Q: The target is a lanthionine synthetase C-like protein from Bacteroides, with this sequence: MTVDLISKITDYILLNAYSINSSGFYHGKAGVSLALFEVSRFLQDGYLEEHAFELLQESLLYKGEDLGFADGYAGISFVFYYLIGNKFIDADVDELLGEQELKLQSFVGKMISVTNIPTSTLSICIDRLYLLRREEERNKEEIEQLESFLFSLSEEELETKLLEIMSSNGISISYADGLARWLLYVVYIESFKRALDVSRFDNLFKPIPLWKR

The starting design is a 92-residue minibinder: ERLKRAVIELEKDGEVTTFTFEFGPYGLSLTIQRPGQPPEESPPNPFDPDMEELARLFREGRNRPLIERPDKSPSADQVPVLVEFARRKLAQ

The two are predicted to dock like this:
């Protein structure tokens, strides 16, 4: 039942994904690609994996000036680190992201020597720090409380919420606040209920900074 | 490049039906203009019957391995799906 709903939403995402104007994590192809990789693993669907990979490759065509986590190079880099680190793809990060990595590193190195840093520049430095500190310890108590809450939701309750959200007009397919995010949420809950390893999701559900909303 | 808008005009029995597809910020929308009728609209919604059929046709059309077409534009794959949908919808 929930699997049929996941598949329907996924097909709708595929219909629209290649027309996305943005390449980034929050609002673009990189974030949608991450969601499709997770759905492809959950459903064991190689067709979805091929589409997710193609969208990921299209995110590398990004030529803009944004270096941030939400819509720029830091976010695209995060998606690649996530996918390689969790063995969805086998790639050399330095080879794929070398030019973008150099741009981000150079910008951060230049900006930390400035005495009056704009807020947007500070956010890029913070986003870079998140990329470097992938080993940060998790708060076990909060994770246990949240998992207990999510486990208490019945399949009917979860499905009803998904239908309400996905039936509303004006919902995007994006990671930040769209169908891709909701698919990741559902895959997490269903994986948890099936006693699958869900530790990789610890890095996905961090709060979206208010300044990027 | 990405597909933003497609207008497909099909003729049946001497009458022209116009299918306008537009990819907006929330997804694909469709307007069907039949002769002498008000426009029919399908919103960017995953449960709209026309969007469900479009999504199904898109999945079927892309069942071939993507590795065989490393330089193919995804927008080119979308156009045949839109045309096929329009043909089926007109036949109803």
């Amino acid at each position: 039942m929930t699997v049929d709903l996941i598949s329907k939403i996924t097909d709708y995402i595929l219909l629209n994904a290649y027309s996305i104007n943005s390449s980034g994590f929050y609002h673009g192809k990189a974030g949608v690609s991450l969601a499709l990789f997770e759905v492809s693993r959950f459903l064991q669907d190689g067709y979805l994996e091929e589409h997710a990979f193609e969208l990921l490759q299209e995110s590398l065509l990004y030529k803009g000036e944004d270096l941030g986590f939400a819509d720029g190079y830091a976010g695209i880099s995060f998606v690649f680190y996530y996918l390689i680190g969790n063995k969805f793809i086998d790639a050399d990060v330095d080879e794929l992201l070398g030019e973008q990595e150099l741009k981000l590193q150079s910008f951060v190195g230049k900006m930390i020597s400035v005495t009056n840093i704009p807020t947007s520049t500070l956010s890029i430095c913070i986003d870079r720090l998140y990329l470097l500190r992938r080993e940060e310890e998790r708060n076990k108590e909060e994770i246990e409380q949240l998992e207990s809450f999510l486990f208490s939701l019945s399949e009917e309750e979860l499905e009803t919420k998904l239908l309400e959200i996905m039936s509303s007009n004006g919902i995007s397919i994006s990671y930040a606040d769209g169908l891709a995010r909701w698919l990741l949420y559902v895959v997490y809950i269903e994986s948890f209920k099936r006693a699958l390893d869900v530790s990789r999701f610890d890095n996905l559900f961090k709060p979206i900074p208010l300044w990027k909303r | 490049e990405r597909l933003k808008r497609a207008v497909i005009e099909l003729e049946k029995d001497g009458e022209v039906t116009t299918f306008t597809f537009e990819f907006g910020p929330y997804g694909l929308s469709l307007t069907i203009q039949r002769p002498g009728q008000p426009p029919e609209e399908s919103p960017p919604n995953p449960f709209d019957p026309d969007m469900e059929e479009l999504a199904r046709l898109f999945r079927e059309g892309r069942n071939r391995p993507l590795i065989e077409r490393p330089d193919k534009s995804p927008s080119a794959d979308q156009v045949p799906v839109l045309v096929e949908f329009a043909r089926r919808k007109l036949a109803q």

What does the site look like?

A: It is mostly helical. The target's Tyr12, Leu15 and Tyr18 form a largely nonpolar center, with a hydrophobic patch around Met166, a loop at Gly170 to Ser172, and charged residues such as Lys8, Asp11 and Glu54. The binder meets it with two helices, two strands and several loops. Every structure and effect described here comes from a model's prediction and rating of the interface, not from measurement.

Q: Each candidate is compared with its parent, the best design so far. What comes of changing the binder's tyrosine 26 to leucine, glutamate 52 to glutamine and leucine 54 to isoleucine?

A: Predicted binding is essentially unchanged, and the parent stays. Leu26 still touches the target's Gly170 but gives up Ile171, Ser172 and a backbone hydrogen bond to Tyr12. Gln52 rests against target Lys8 without the salt bridge, and Ile54 still meets target Leu15. The lost contacts appear dispensable in this combination.

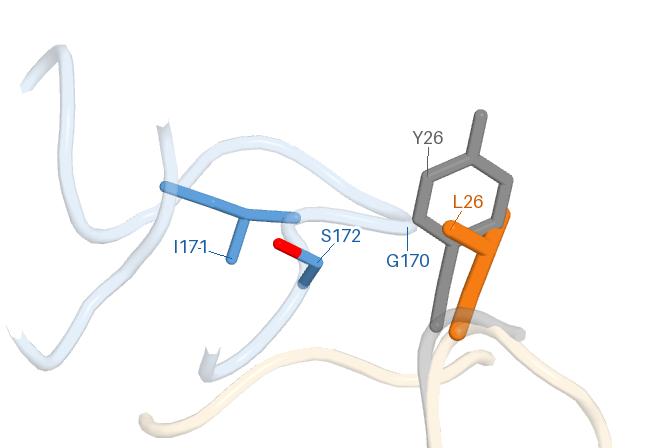
Tyrosine 26 to leucine beside target Gly170, Ile171 and Ser172, with the old side chain gray, the new one orange and target residues blue. Here and below, any dashes link polar atoms that lie close in one sampled model; the discussion ignores those that don't recur across predictions.

Q: What about leucine 3 to threonine, phenylalanine 23 to glycine and phenylalanine 58 to valine?

A: Predicted binding is much weaker. Positions 3 and 23 let go of target Ser19. Whereas Phe58 lies against the target's Leu14, Leu15 and Tyr18, the smaller valine only grazes Leu15 and Tyr47. The binder shifts, and its Arg62 loses a salt bridge to target Glu54. Removing two aromatic rings probably costs important packing, though their effects cannot be separated.

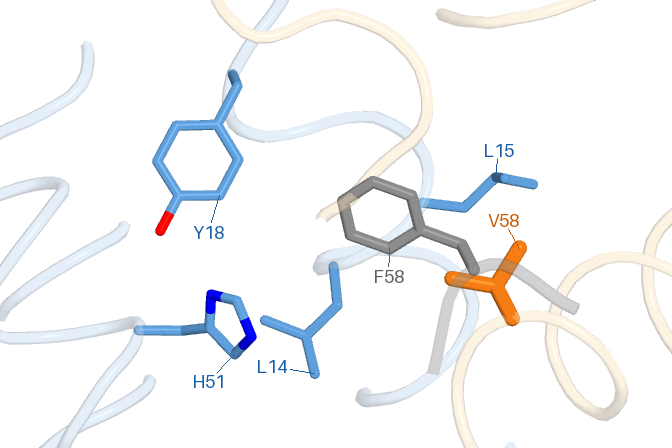
Phenylalanine 58 to valine, with target Leu14, Leu15, Tyr18 and His51.

Q: And asparagine 45 to threonine alone?

A: The calculation strongly disfavors it. In the parent, this loop residue makes a backbone hydrogen bond to target Tyr12, but with threonine the binder has no reliable placement. Threonine branches close to the backbone, so it may disturb the loop shape that presents this bond.

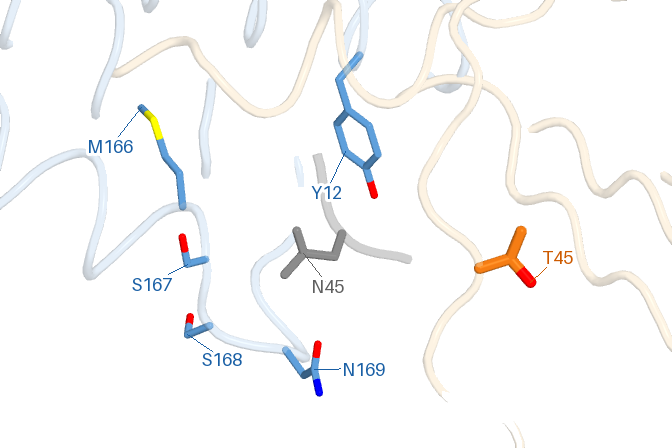
Asparagine 45 to threonine, overlaid on the parent's pose near target Tyr12 and Met166.

Q: How about arginine 2 to threonine, tyrosine 26 to aspartate and proline 74 to tryptophan?

A: Together they are expected to hurt. Thr2 loses arginine's contacts with target Ser19 and Asn21, and Asp26 only skims the target loop that tyrosine covers. Trp74 keeps target Tyr18 but loses Glu58. A new salt bridge from binder Arg69 to target Glu54 apparently does not make up the difference.

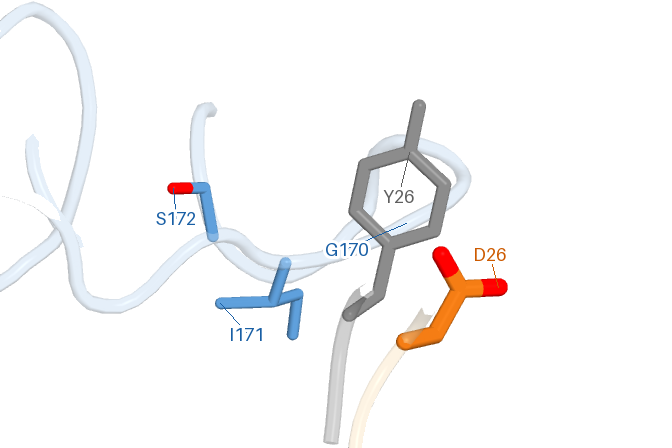
Tyrosine 26 to aspartate, with target Gly170, Ile171 and Ser172.

Q: What does leucine 66 to isoleucine do?

A: It is predicted to diminish binding sharply. Leu66, in the binder's first helix, has no persistent target contact, while Ile66 brushes target His51 and the binder moves. That contact hardly explains the loss, though isoleucine's branching may suit the helix less well.

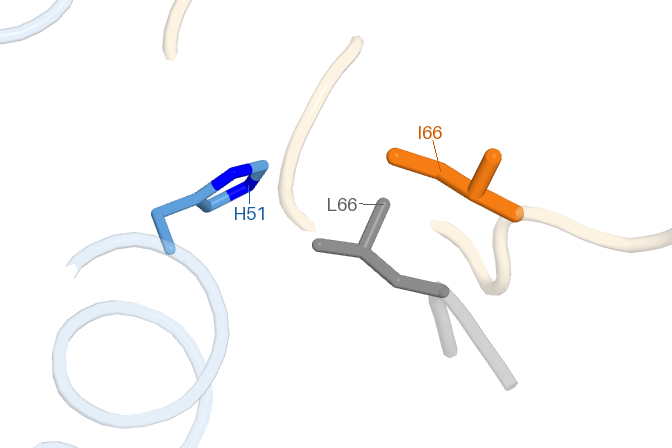
Leucine 66 to isoleucine near target His51, with the parent overlaid on the candidate's pose.

Q: What happens with leucine 3 to histidine, proline 44 to methionine and asparagine 45 to glutamine?

A: Predicted binding is greatly reduced, with no dependable docking. The parent's Leu3 only grazes target Ser19, but Pro44 and Asn45 both make backbone hydrogen bonds to target Tyr12. As with threonine at 45, altered loop geometry is a plausible cause, although no substitution is isolated here.

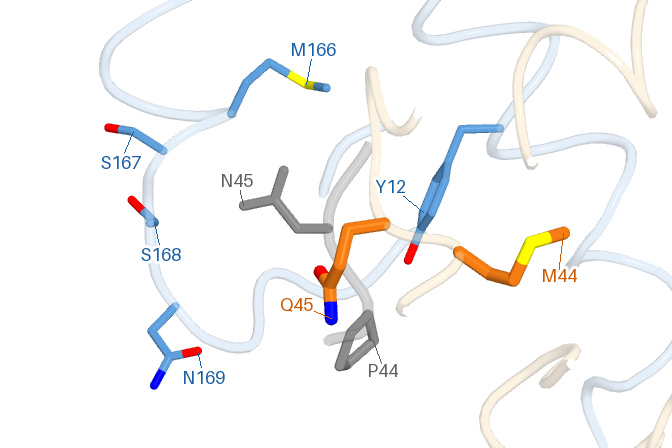
Asparagine 45 to glutamine and proline 44 to methionine, near target Tyr12 and Met166.

Q: And glycine 27 to tyrosine, methionine 51 to isoleucine and arginine 59 to leucine?

A: This candidate is heavily disfavored by the calculation, and its position is uncertain. In the parent, Gly27 lies near target Tyr12 and Asn16, Met51 rests on that tyrosine, and Arg59 pairs with target Asp11 and Asp45. Crowding at 27, altered packing at 51 and lost charge at 59 could each contribute.

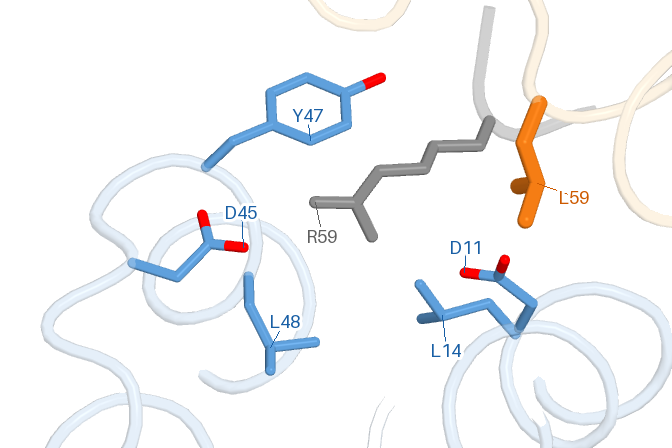
Arginine 59 to leucine, with target Asp11, Asp45 and Leu48.

Q: How do arginine 2 to phenylalanine, glycine 27 to glutamate and arginine 62 to valine fare?

A: Predicted binding is weaker. Phe2 lies against target Tyr18 and Ser19 but lacks the hydrogen bond to Asn21, and Glu27 makes only glancing contact, as glycine does. Val62 loses arginine's reach to target Tyr18, His51 and Glu54. The binder's Tyr26 also sheds contacts, so the cost may be spread across the interface.

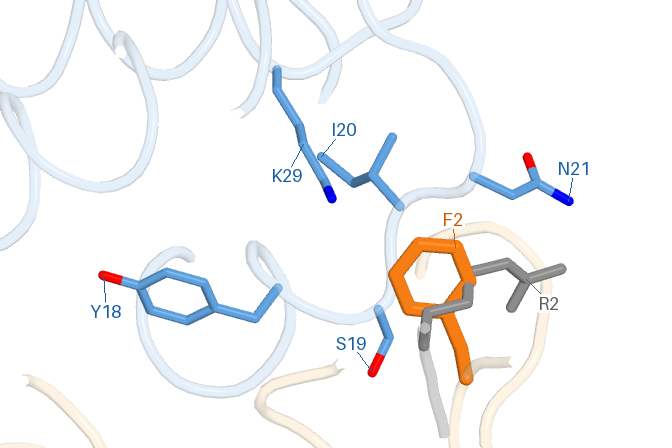
Arginine 2 to phenylalanine, with target Tyr18, Ser19 and Asn21.

Q: What about lysine 72 to glutamine, glutamine 78 to leucine and proline 80 to glutamate?

A: Predicted binding is much stronger, and this candidate becomes the parent. Gln72 drops a faint contact with target Glu54, which the binder's Pro74 now meets. Leu78 trades hydrogen bonds to the target's Leu15 backbone and Ser19 for a light touch on both. Position 80 has no stable target contact before or after. These contacts do not explain so large a gain; perhaps the binder's second helix settles better.

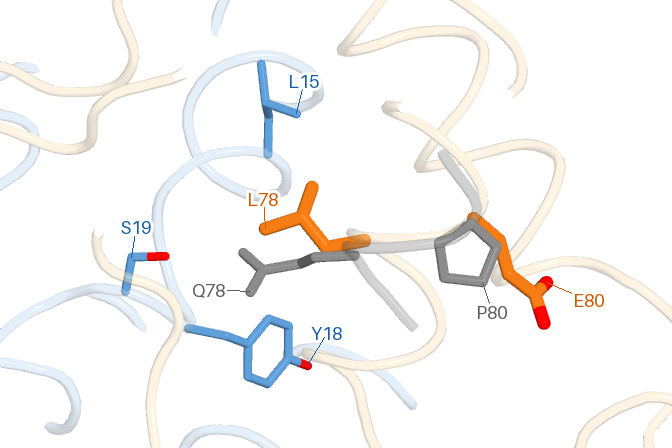
Glutamine 78 to leucine and proline 80 to glutamate, with target Leu15, Tyr18 and Ser19.

Q: From that parent, what does leucine 78 to phenylalanine do?

A: It is expected to hurt considerably. The ring makes fuller contact with target Leu15 and reaches Tyr18, to which binder Ser75 now hydrogen bonds. Elsewhere, however, the binder's Leu3, Tyr26 and Met51 lose contacts with target Ser19, Ser172 and Tyr12, respectively. Extra bulk may improve local packing at the expense of the overall fit.

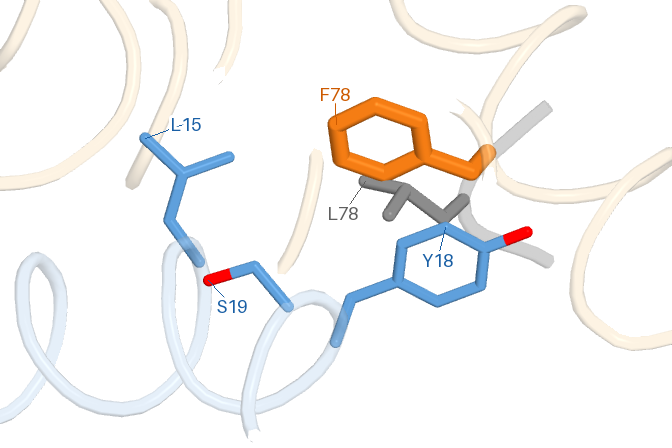
Leucine 78 to phenylalanine, with target Leu15, Tyr18 and Ser19.

Q: And leucine 28 to valine, proline 46 to leucine and asparagine 63 to leucine?

A: Predicted binding falls steeply, and no convincing complex emerges. The parent's Leu28 contacts target Leu15 and Asn16, Pro46 nestles among target Ile9, Tyr12, Met166 and Leu179, and Asn63 hydrogen bonds to target His51. Losing proline's compact, rigid ring could matter, as could shortening 28 or removing the amide at 63.

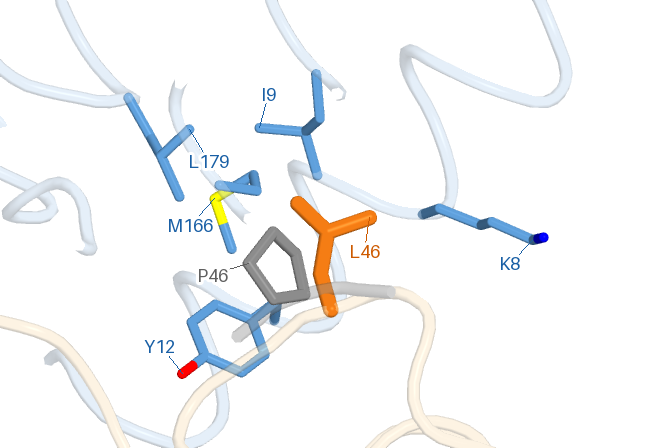
Proline 46 to leucine, with target Ile9, Tyr12, Met166 and Leu179.

Q: What follows from proline 46 to aspartate, alanine 55 to serine and arginine 59 to methionine?

A: The calculation strongly disfavors them and cannot place the binder with confidence. Aspartate would bring charge into proline's nonpolar niche, serine adds polarity where Ala55 meets target Asp11 and Leu15, and methionine cannot keep the salt bridge to that aspartate. Any of these might be responsible.

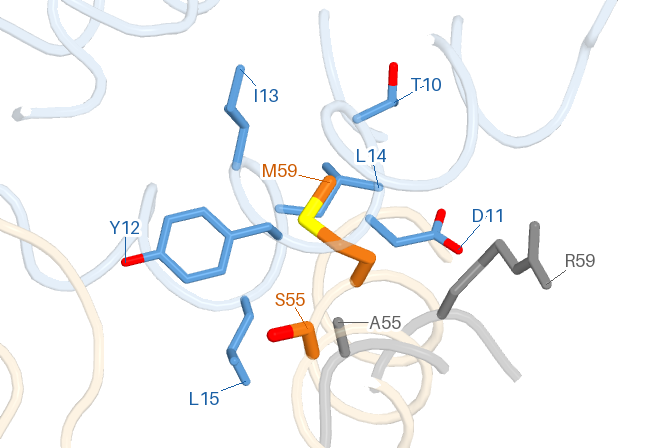
Arginine 59 to methionine and alanine 55 to serine, overlaid on the parent's pose near target Asp11 and Leu15.

Q: How about tyrosine 26 to phenylalanine, asparagine 45 to tryptophan and arginine 62 to threonine?

A: They are predicted to diminish binding greatly. Phe26 retains tyrosine's contacts except target Ser172. Trp45 lies against target Met166 and Ile171 but loses the backbone hydrogen bond to Tyr12, while Thr62 gives up target His51 and the Glu54 salt bridge. The added nonpolar surface seems a poor replacement for those polar links.

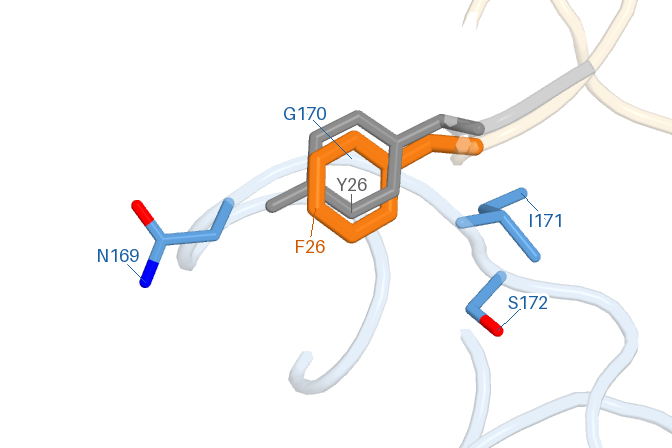
Tyrosine 26 to phenylalanine, with target Gly170, Ile171 and Ser172.

Q: What about phenylalanine 58 to lysine by itself?

A: Predicted binding is far weaker, with no trustworthy pose. Lysine would put a flexible, charged chain where the ring covers target Leu14, Leu15 and Tyr18. Burying charge is costly, and together with the valine candidate, this suggests that the position needs a large nonpolar group.

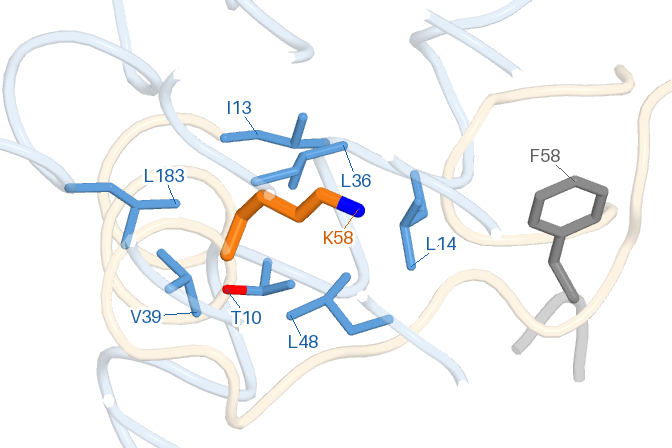
Phenylalanine 58 to lysine, overlaid on the parent's pose near target Leu14 and Leu48.

Q: And phenylalanine 23 to tyrosine, phenylalanine 47 to valine and alanine 55 to glycine?

A: Predicted binding is reduced. Tyr23 keeps its neighbors and adds a hydrogen bond to the target's Leu15 backbone. Val47 leaves target Leu5, Lys8, Leu162 and Leu163 for Met166 and Ser167, and Gly55 scarcely reaches target Asp11 and Leu15. Thinner packing probably outweighs the new bond.

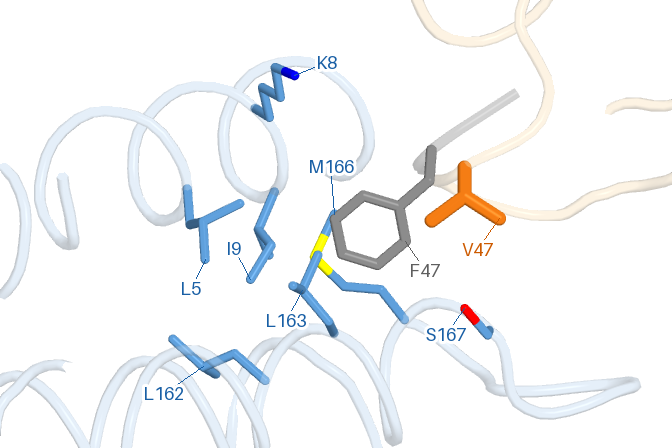
Phenylalanine 47 to valine, with target Leu5, Lys8, Leu163 and Met166.

Q: What comes of phenylalanine 47 to lysine, arginine 62 to serine and arginine 69 to leucine?

A: This set is expected to hurt badly, and it leaves the binder's placement unresolved. Lys47 would bring charge to the target's Leu5, Leu162 and Leu163, close to the like-charged Lys8. Ser62 cannot form the salt bridge with target Glu54. Both are likelier causes than the change at 69, which has no lasting target contact in the parent.

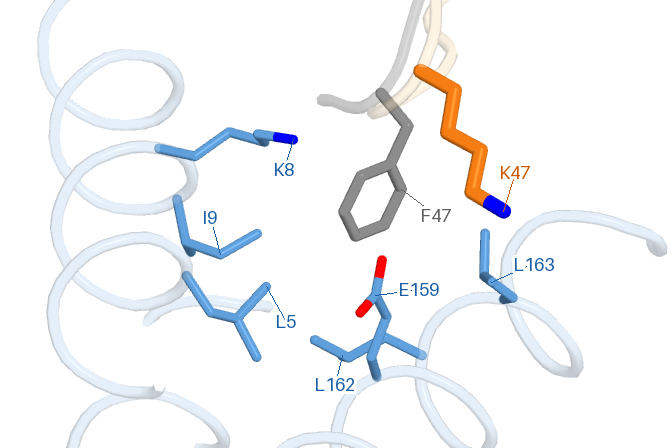
Phenylalanine 47 to lysine, overlaid on the parent's pose near target Leu5, Lys8 and Leu163.

Q: What does proline 65 to serine do?

A: It is predicted to boost binding, and the candidate becomes the parent. Neither residue keeps contact with the target, but along the same helix Arg59 gains packing against target Leu48, and Leu66 and Ile67 against target Tyr47. The binder's Asn45 and Phe47 lose target Met166 and Leu162, respectively. Proline constrains a helix, so replacing it may let this one lie closer.

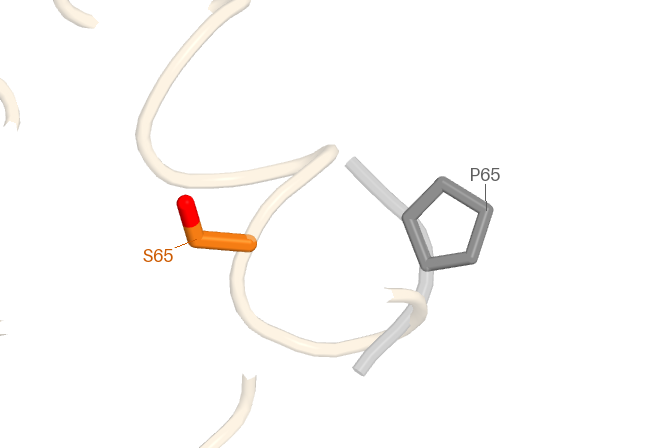
Proline 65 to serine, with the earlier binder overlaid on the candidate's pose and no target residue near enough to draw.

Q: And isoleucine 67 to glutamate?

A: Predicted binding is about the same, so the parent is kept. Glu67 preserves the packing against target Tyr47 and adds a hydrogen bond to it. The cost of drawing a carboxylate partly out of water may cancel that gain.

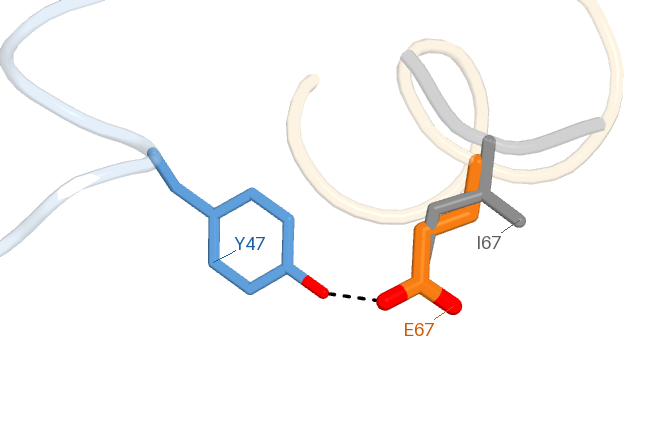
Isoleucine 67 to glutamate, beside target Tyr47.

Q: Which design comes out best overall?

A: The one carrying proline 65 to serine, lysine 72 to glutamine, glutamine 78 to leucine and proline 80 to glutamate. Its predicted binding is far stronger than the starting design's, and its interface is modelled with confidence.

Its sequence is: ERLKRAVIELEKDGEVTTFTFEFGPYGLSLTIQRPGQPPEESPPNPFDPDMEELARLFREGRNRSLIERPDQSPSADLVEVLVEFARRKLAQ

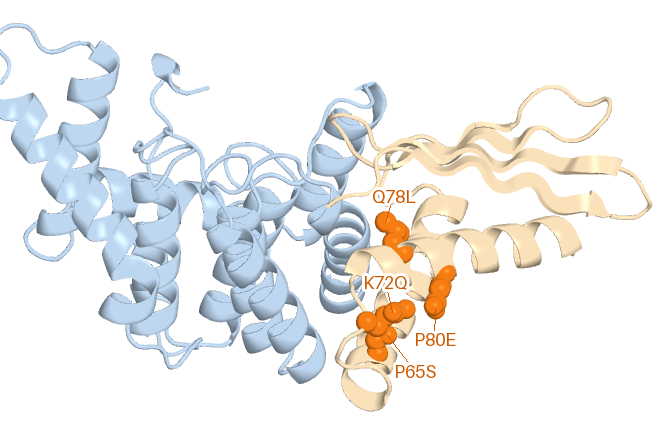
The whole final complex, with the target pale blue, the binder pale orange and side chains that differ from the start as orange spheres.

Q: So what does this target want from a binder?

A: The predictions favor a large nonpolar side chain at 58, here phenylalanine, over target Leu14, Leu15 and Tyr18, and an Asn45 loop that offers backbone hydrogen bonds to target Tyr12. Single substitutions support both. Combined substitutions suggest, less firmly, keeping compact Pro46 and aromatic Phe47 on the hydrophobic patch, with long, positive Arg59 and Arg62 facing target Asp11 and Glu54.

They also favor serine over proline at 65, and Gln72, Leu78 and Glu80 as a group, although these residues have little direct contact with the target. Binder positions 26, 52, 54 and 67 tolerate some change. The predictions argue against charge on the nonpolar patches, smaller replacements for the interface phenylalanines, isoleucine at 66 and phenylalanine at 78. An added contact is not expected to help if it unsettles the rest of the fit.